The target is an archaeal BlaI/MecI/CopY family transcriptional regulator.

Target sequence: MFKNIGPLEREVLEILWSKKEATAREICTALEERGNRKAYSTIRTIMNRLVKKKVVSQRPDDNNRIYIYAPIYTKRELEKKIVHNLFGELLKRFEQSTISYLAEELSDNEEEIEKIKQKLAEMKNNV

Starting nanobody, numbered sequentially along the chain: EVQLVESGGGVVQPGGSLRLSCVASRISYKLYAMAWYRQTPGNQRDWLATISISGETMYADSVKGRFTVSRDNAKNTVYLQMNSLRPEDTALYYCRDLKYNYWGQGTLVTVSS

The predicted pose of the binder on its target:
């Protein structure tokens, strides 16, 4: 379940984590206040992408006139899921190189390196 | 079609507590990330709290420290524990499943002096 979150999508998520719920217009205004003004149609496209990725929920307001958006995951959860999926992809494609690189970057001691490699291999069973 | 069912509302005195529950109408539907809202007449529904599938929580400032959202995945149930209730907490309370936007009909909470 790897989801590539682009830079603008990430900035929108930061706004949503702060506001908890927002309309596309409110997101557009918040981006402008941060110095990153975008056309409303661009924000709507970004919101639709985030909804399709299932990281943002969408509901109509009480009058059925506009959509209100909310994050499905906390920032911590989403970041953890992204890292978990990326690490899983690395282990799937480049297991030995991935484990060796990380273990050798974390230690110069051969006994520690082997212990770290074993712990990283155990994490594969949890990804 | 799945419908959510809220329960546990009622009449309490200021300072009192209530625990609301939310379940799905179909036993086979596993609740996803869930949120609680409340609504007073003439106003839009206000978001109160969200709980993820893994149990991480977010709260509106107005209820933080007084309300606690929790879940029991074995019972497929989400709860809202409301403590230190005030007359301003009087509202119709709704749960919402964030995956498919399923809602309940609401459960009424009245806090009267």
């Amino acid at each position: 379940m790897f989801k590539n979150i682009g830079p603008l999508e990430r900035e929108v998520l930061e706004i949503l984590w702060s506001k908890k719920e927002a309309t596309a217009r409110e997101i557009c205004t918040a981006l402008e206040e941060r110095g990153n003004r975008k056309a409303y149609s661009t924000i709507r496209t970004i919101m639709n992408r985030l909804v399709k990725k299932k990281v943002v929920s969408q509901r109509p307001d009480d009058n059925n006139r506009i959509y209100i958006y909310a994050p499905i995951y906390t920032k911590r959860e989403l970041e953890k899921k992204i890292v978990h999926n990326l690490f899983g992809e690395l282990l799937k494609r480049f297991e030995q190189s991935t484990i060796s690189y990380l273990a050798e970057e974390l230690s110069d001691n051969e006994e520690e390196i082997e212990k770290i490699k074993q712990k990283l291999a155990e994490m594969k069973n949890n990804v | 079609e799945v419908q959510l069912v809220e329960s546990g509302g009622g009449v309490v005195q200021p300072g009192g507590s209530l625990r609301l529950s939310c379940v799905a109408s179909r036993i086979s539907y596993k609740l996803y990330a869930m949120a609680w809202y409340r609504q007073t007449p003439g106003n839009q529904r206000d978001w109160l709290a969200t709980i993820s599938i893994s149990g991480e929580t977010m709260y509106a400032d107005s209820v933080k420290g007084r309300f606690t959202v929790s879940r029991d995945n074995a019972k497929n149930t989400v709860y809202l524990q409301m403590n230190s209730l005030r007359p301003e907490d009087t509202a119709l309370y709704y749960c919402r499943d964030l995956k498919y936007n399923y809602w309940g009909q609401g459960t009424l909470v009245t806090v009267s002096s």

All structures and binding outcomes here are computational estimates, and none has been measured.

## Positions 96 and 101

Q: The starting binder is the first reference. Its CDR3 Arg96 hydrogen-bonds to target Ser57 and lies against Arg59, while Asn101 hydrogen-bonds to target Gln58's backbone. Would tyrosine in place of Arg96 and aspartate in place of Asn101 make binding worse or better?

A: Far worse, by prediction, with no reliable pose. Disrupting bonds to this target strand may be responsible, but neither mutation is isolated.

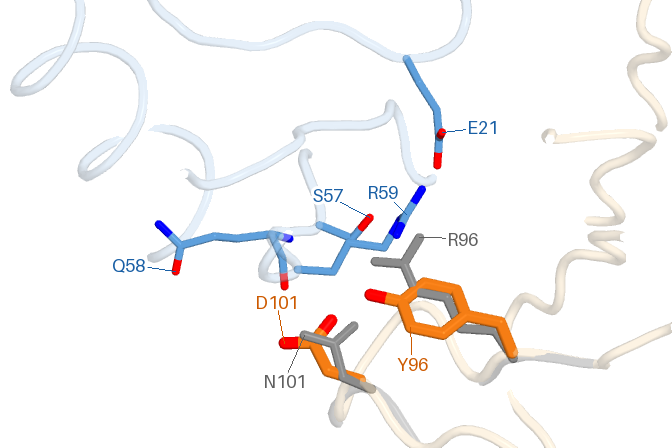
Tyr96 and Asp101 overlaid on the reference pose near target Ser57, Gln58 and Arg59, with old side chains gray, new ones orange and target residues blue. Only one of the repeated predictions is pictured each time, with dashes for its possible hydrogen bonds; only those that persist from model to model count as bonds in the text.

## Positions 54 and 101

Q: Binder Ser54 in CDR2 hydrogen-bonds to target Glu77, and Asn101 to Gln58's backbone. Are aspartate in place of Ser54 and arginine in place of Asn101 harmful or helpful?

A: Very harmful in the model, which finds no convincing complex. Either could meet a like charge: Asp54 near target Glu77, or Arg101 near target Arg59.

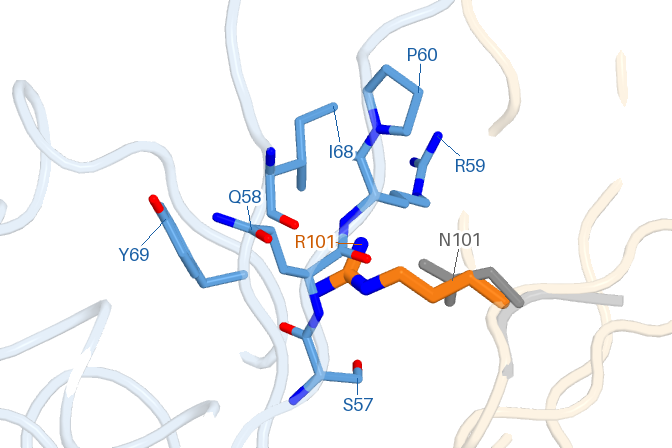
Arg101 overlaid on the reference pose near target Ser57, Gln58 and Arg59.

## Positions 32 and 54

Q: Binder Tyr32 in CDR1 hydrogen-bonds to target Tyr73, and Ser54 to Glu77. Should I worry about phenylalanine in place of Tyr32 and alanine in place of Ser54?

A: No, predicted binding holds steady, and the reference stays. Phe32 rests against target Ile72, Ala54 only grazes Glu77, and binder Gln44 gains a bond to target Asp62's backbone. Neither hydroxyl seems essential.

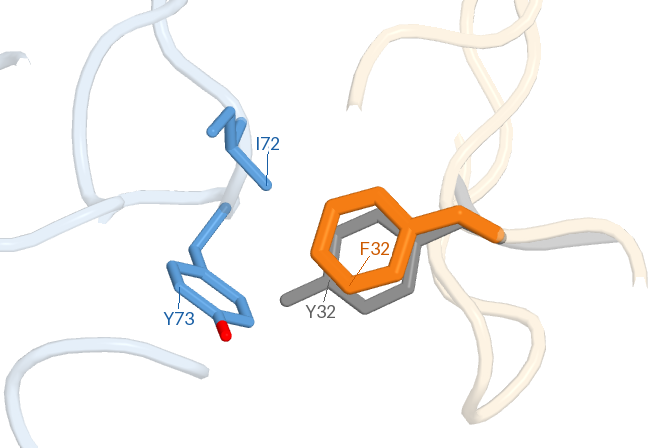
Phe32 with target Ile72 and Tyr73.

## Positions 32 and 59

Q: Binder Tyr32 bonds to target Tyr73, while Tyr59 in CDR2 just brushes target Lys20. Arginine in place of Tyr32 and aspartate in place of Tyr59: good idea or bad?

A: Bad; computed binding drops sharply and the pose becomes uncertain. A charge may sit poorly beside target Ile72 and Tyr73, though Asp59 could equally be the cause.

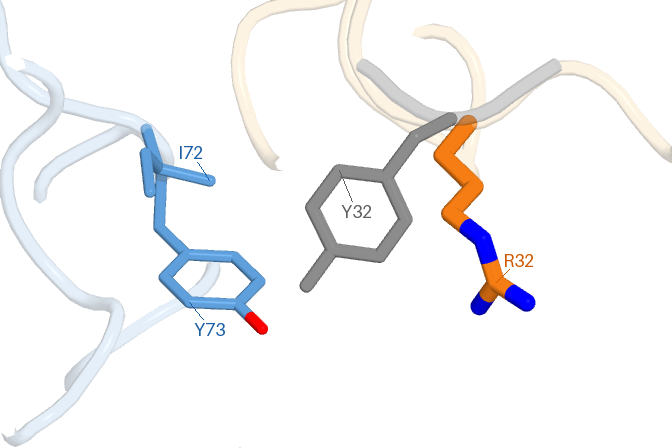
Arg32 with target Ile72 and Tyr73.

## Position 96

Q: Binder Arg96 bonds to target Ser57 and presses against the like-charged Arg59. Does glutamine in place of Arg96 weaken binding?

A: Yes, greatly, in a prediction that yields no dependable pose. Arginine's reach and flat, hydrogen-bonding tip apparently outweigh any repulsion.

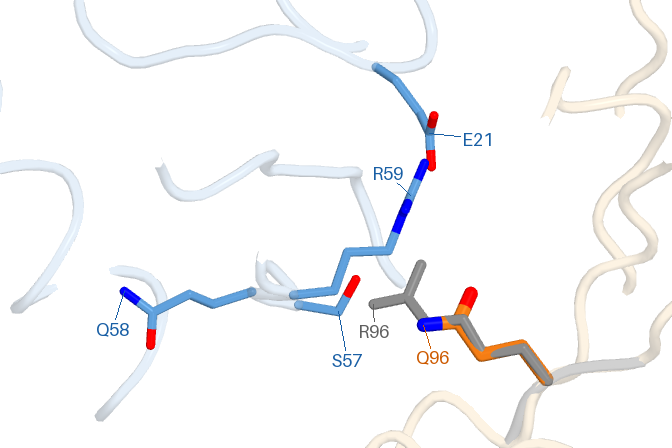
Gln96 overlaid on the reference pose near target Glu21, Ser57 and Arg59.

## Position 58

Q: Binder Met58 in CDR2 lies against target Lys20 and Thr74. Would aspartate in place of Met58 make binding worse or better?

A: Far better, as modelled, and this variant becomes the reference. Asp58 still touches Lys20 and adds a salt bridge to it, the likely source of the gain. Binder Ser54 also engages target Glu77 more closely, while Glu56 stops packing against Glu77 and Leu98 leaves target Ile72.

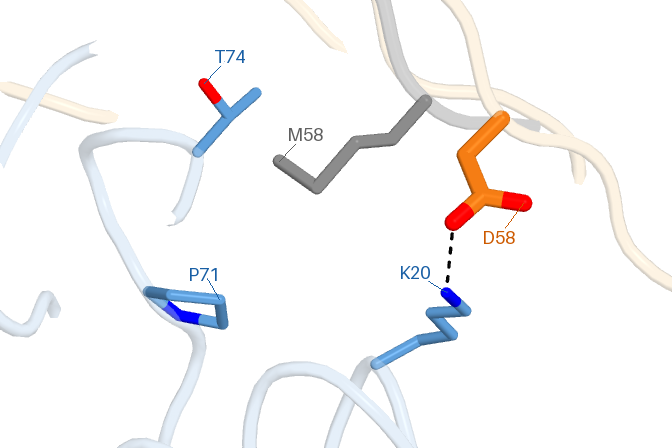
Asp58 with target Lys20, Pro71 and Thr74.

## Positions 53 and 58

Q: Binder Ile53 in CDR2 hardly reaches target Glu77, and Asp58 pairs with Lys20. Are leucine in place of Ile53 and glutamine in place of Asp58 harmful or helpful?

A: The prediction is very harmful, with no credible pose. Glutamine cannot form the salt bridge, but uncharged methionine supported a pose, so that loss may be only part of the explanation.

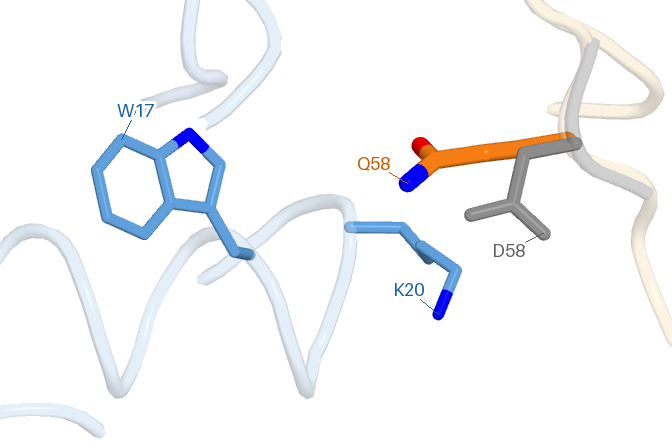
Gln58 with target Trp17 and Lys20.

## Positions 29 and 52

Q: Binder Tyr29 in CDR1 has no steady target contact, and Ser52 in CDR2 hydrogen-bonds to target Glu77. Should I worry about lysine in place of Tyr29 and histidine in place of Ser52?

A: No, predicted binding improves, and both enter the reference. His52 bonds to target Ile72's backbone and nestles against Tyr73, Thr74 and Glu77. Binder Ala33, Leu98 and Lys99 gain packing on target Ile72, Ser57 and Lys54, respectively. Lys29 makes no lasting contact, so histidine is the likelier contributor, though it is not tested alone.

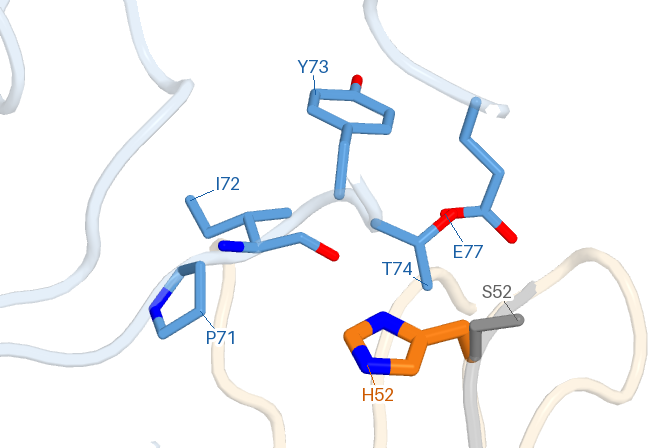
His52 with target Ile72, Tyr73, Thr74 and Glu77.

## Positions 52 and 96

Q: Binder His52 bonds to target Ile72's backbone, and Arg96 to Ser57. Asparagine in place of His52 and tyrosine in place of Arg96: good idea or bad?

A: Bad; expected affinity falls steeply and no trustworthy pose emerges. Losing Arg96 was already costly alone, so this says little about asparagine.

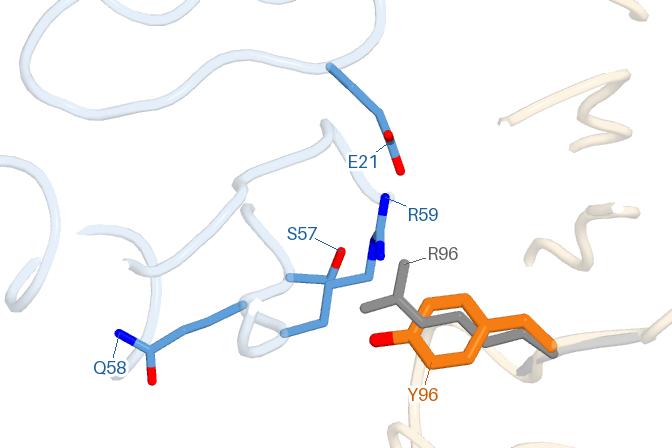
Tyr96 overlaid on the reference pose near target Glu21, Ser57 and Arg59.

## Position 52

Q: Binder His52 also packs against target Tyr73, Thr74 and Glu77. Does leucine in place of His52 weaken binding?

A: Yes, severely, according to the model, which cannot place the binder confidently. Serine and histidine both hydrogen-bond here, suggesting that hydrophobic bulk is no substitute for a polar group.

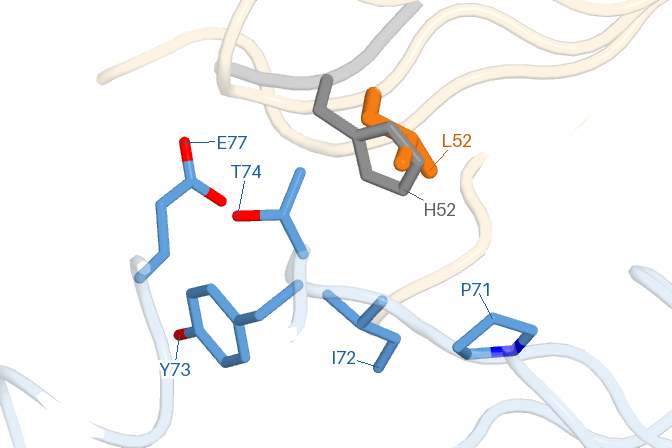
Leu52 with target Ile72, Tyr73, Thr74 and Glu77.

## Position 32

Q: Binder Tyr32 now rests against target Tyr73. Would valine in place of Tyr32 make binding worse or better?

A: Neither, by prediction, so tyrosine stays. Val32 keeps that contact, and binder Ile53 settles against target Glu77. A smaller nonpolar side chain appears sufficient.

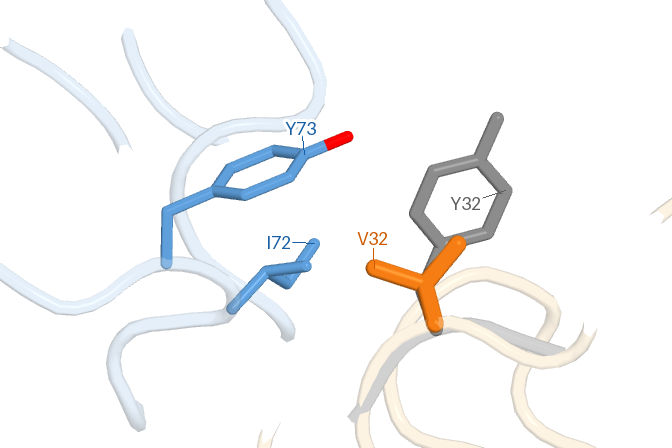
Val32 with target Ile72 and Tyr73.

## Position 33

Q: Binder Ala33 in CDR1 touches target Ile72. Is glycine in place of Ala33 harmful or helpful?

A: Harmful to computed binding. Gly33 loses the contact, and binder Leu98 and Lys99 lose their packing on target Ser57 and Lys54. The methyl group probably fills a small space and helps seat the neighbouring CDR3.

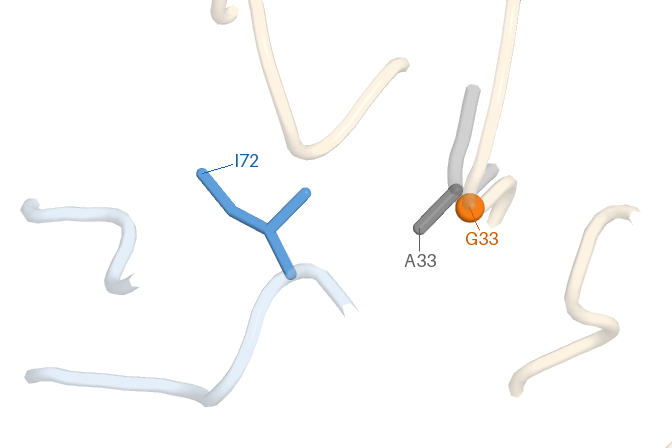
Gly33 with target Ile72.

## Positions 28 and 99

Q: Binder Ser28 in CDR1 has no steady contact; Lys99 in CDR3 lies against target Lys54 and Ile72 and hydrogen-bonds to Tyr73. Should I worry about isoleucine in place of Ser28 and tyrosine in place of Lys99?

A: No, modelled binding strengthens, and both join the reference. Tyr99 keeps the packing and trades the Tyr73 bond for one from its own backbone to Lys54. Removing a positive charge beside that lysine may help. Ile28 makes no stable contact, but its share is not isolated.

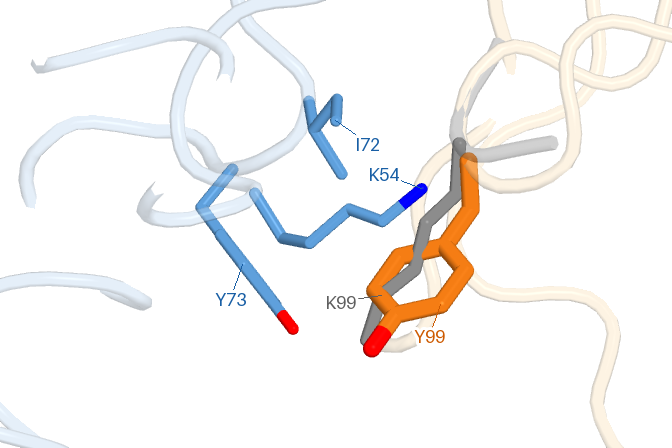
Tyr99 with target Lys54, Ile72 and Tyr73.

## Position 56

Q: Binder Glu56 in CDR2 hydrogen-bonds to target Thr74 and forms a salt bridge with Arg76, close to the like-charged Glu77. Aspartate in place of Glu56: good idea or bad?

A: Neither; predicted binding is about the same, and glutamate stays. Asp56 reproduces these contacts, so either acid seems long enough.

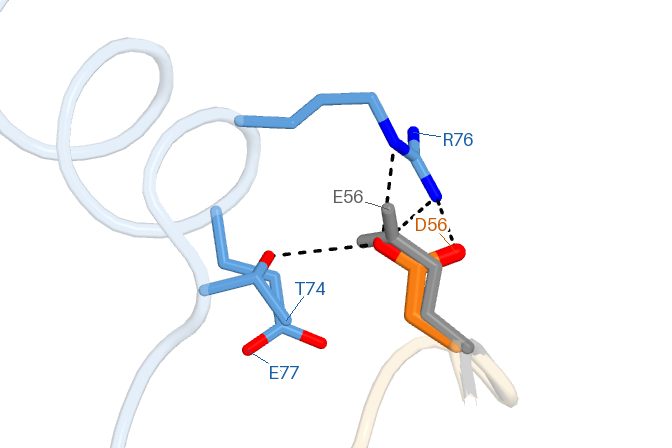
Asp56 with target Thr74, Arg76 and Glu77.

## Position 53

Q: Binder Ile53 only skims target Glu77. Does tyrosine in place of Ile53 weaken binding?

A: No, it looks unaffected in the model, and isoleucine stays. Tyr53 bonds to Glu77 through its backbone, and binder Asn101 gains a bond to target Ser57. The contacts do not explain why these additions bring no benefit.

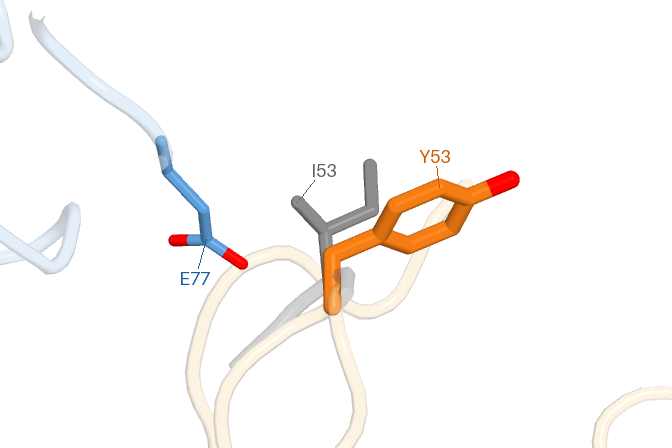
Tyr53 with target Glu77.

## Positions 33 and 99

Q: Binder Ala33 and Tyr99 both touch target Ile72, and Tyr99 also holds Lys54. Would isoleucine in place of Ala33 and phenylalanine in place of Tyr99 make binding worse or better?

A: Far worse, by prediction, with no settled pose. Isoleucine may overfill the space beside Ile72, although the lost tyrosine hydroxyl could also matter.

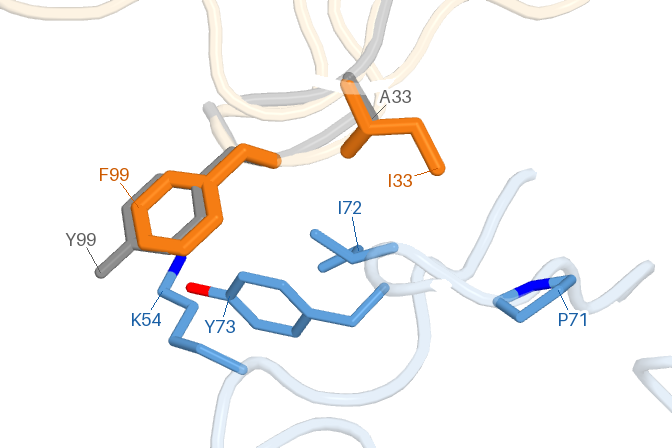
Ile33 and Phe99 overlaid on the reference pose near target Lys54, Ile72 and Tyr73.

## Positions 98 and 99

Q: Binder Leu98 and Tyr99 pack against and make backbone hydrogen bonds to target Ser57 and Lys54, respectively. Are valine in place of Leu98 and asparagine in place of Tyr99 harmful or helpful?

A: Very harmful, as computed. The pose shifts: Val98 loses steady contact, and Asn99 bonds to target Ser57 and Pro71's backbone. Binder Arg96 gains a salt bridge to target Glu21, but Tyr37 leaves Glu21 and Ala33 leaves Ile72. The new polar contacts apparently cannot replace the original fit.

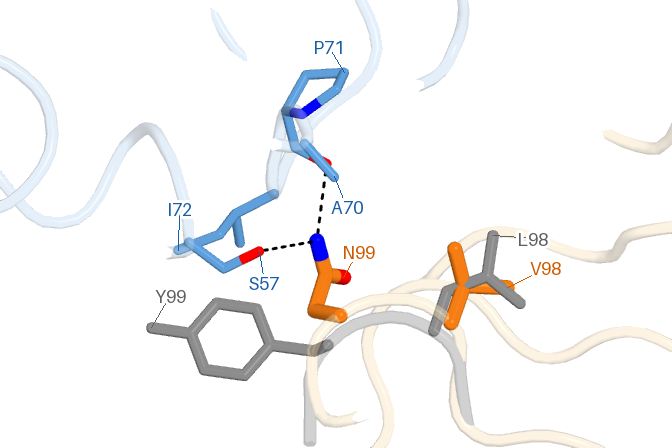
Val98 and Asn99 near target Ser57, Pro71 and Ile72, with the old binder overlaid on the new pose.

## What the target wants

The best design carries Ile28, Lys29, His52, Asp58 and Tyr99. Its modelled interface is confident, and its predicted binding is far better than the start's.

Final sequence: EVQLVESGGGVVQPGGSLRLSCVASRIIKKLYAMAWYRQTPGNQRDWLATIHISGETDYADSVKGRFTVSRDNAKNTVYLQMNSLRPEDTALYYCRDLYYNYWGQGTLVTVSS

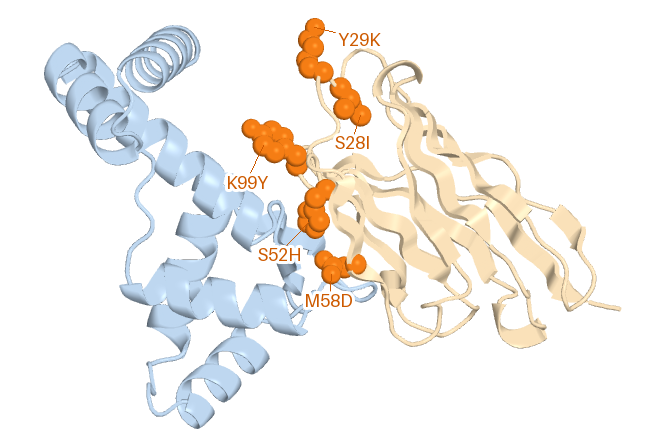
The final complex, target pale blue and binder pale orange, with side chains that differ from the start as orange spheres.

The predictions favor aspartate at binder position 58 facing target Lys20, and arginine at 96 reaching target Ser57 and Arg59. Around target Ile72, they favor a polar ring at 52, alanine at 33, and tyrosine at 99 beside Leu98, although His52 and Tyr99 each arrived with another mutation. Either acid at 56 suits target Arg76, while 32 accepts tyrosine, phenylalanine or valine and 53 accepts isoleucine or tyrosine.

The binder's framework also carries the modelled interface, though it was never varied: Tyr37 and Trp47 meet target Glu21, Gln39, Gln44 and Arg45 hold Asp62, and Trp103 lies against Arg59.

The predictions argue most directly against glutamine at 96, leucine at 52 and glycine at 33. Paired mutations also suggest avoiding bulk at 33, shorter side chains at 98 and 99, and new charges at 32, 54, 59 or 101.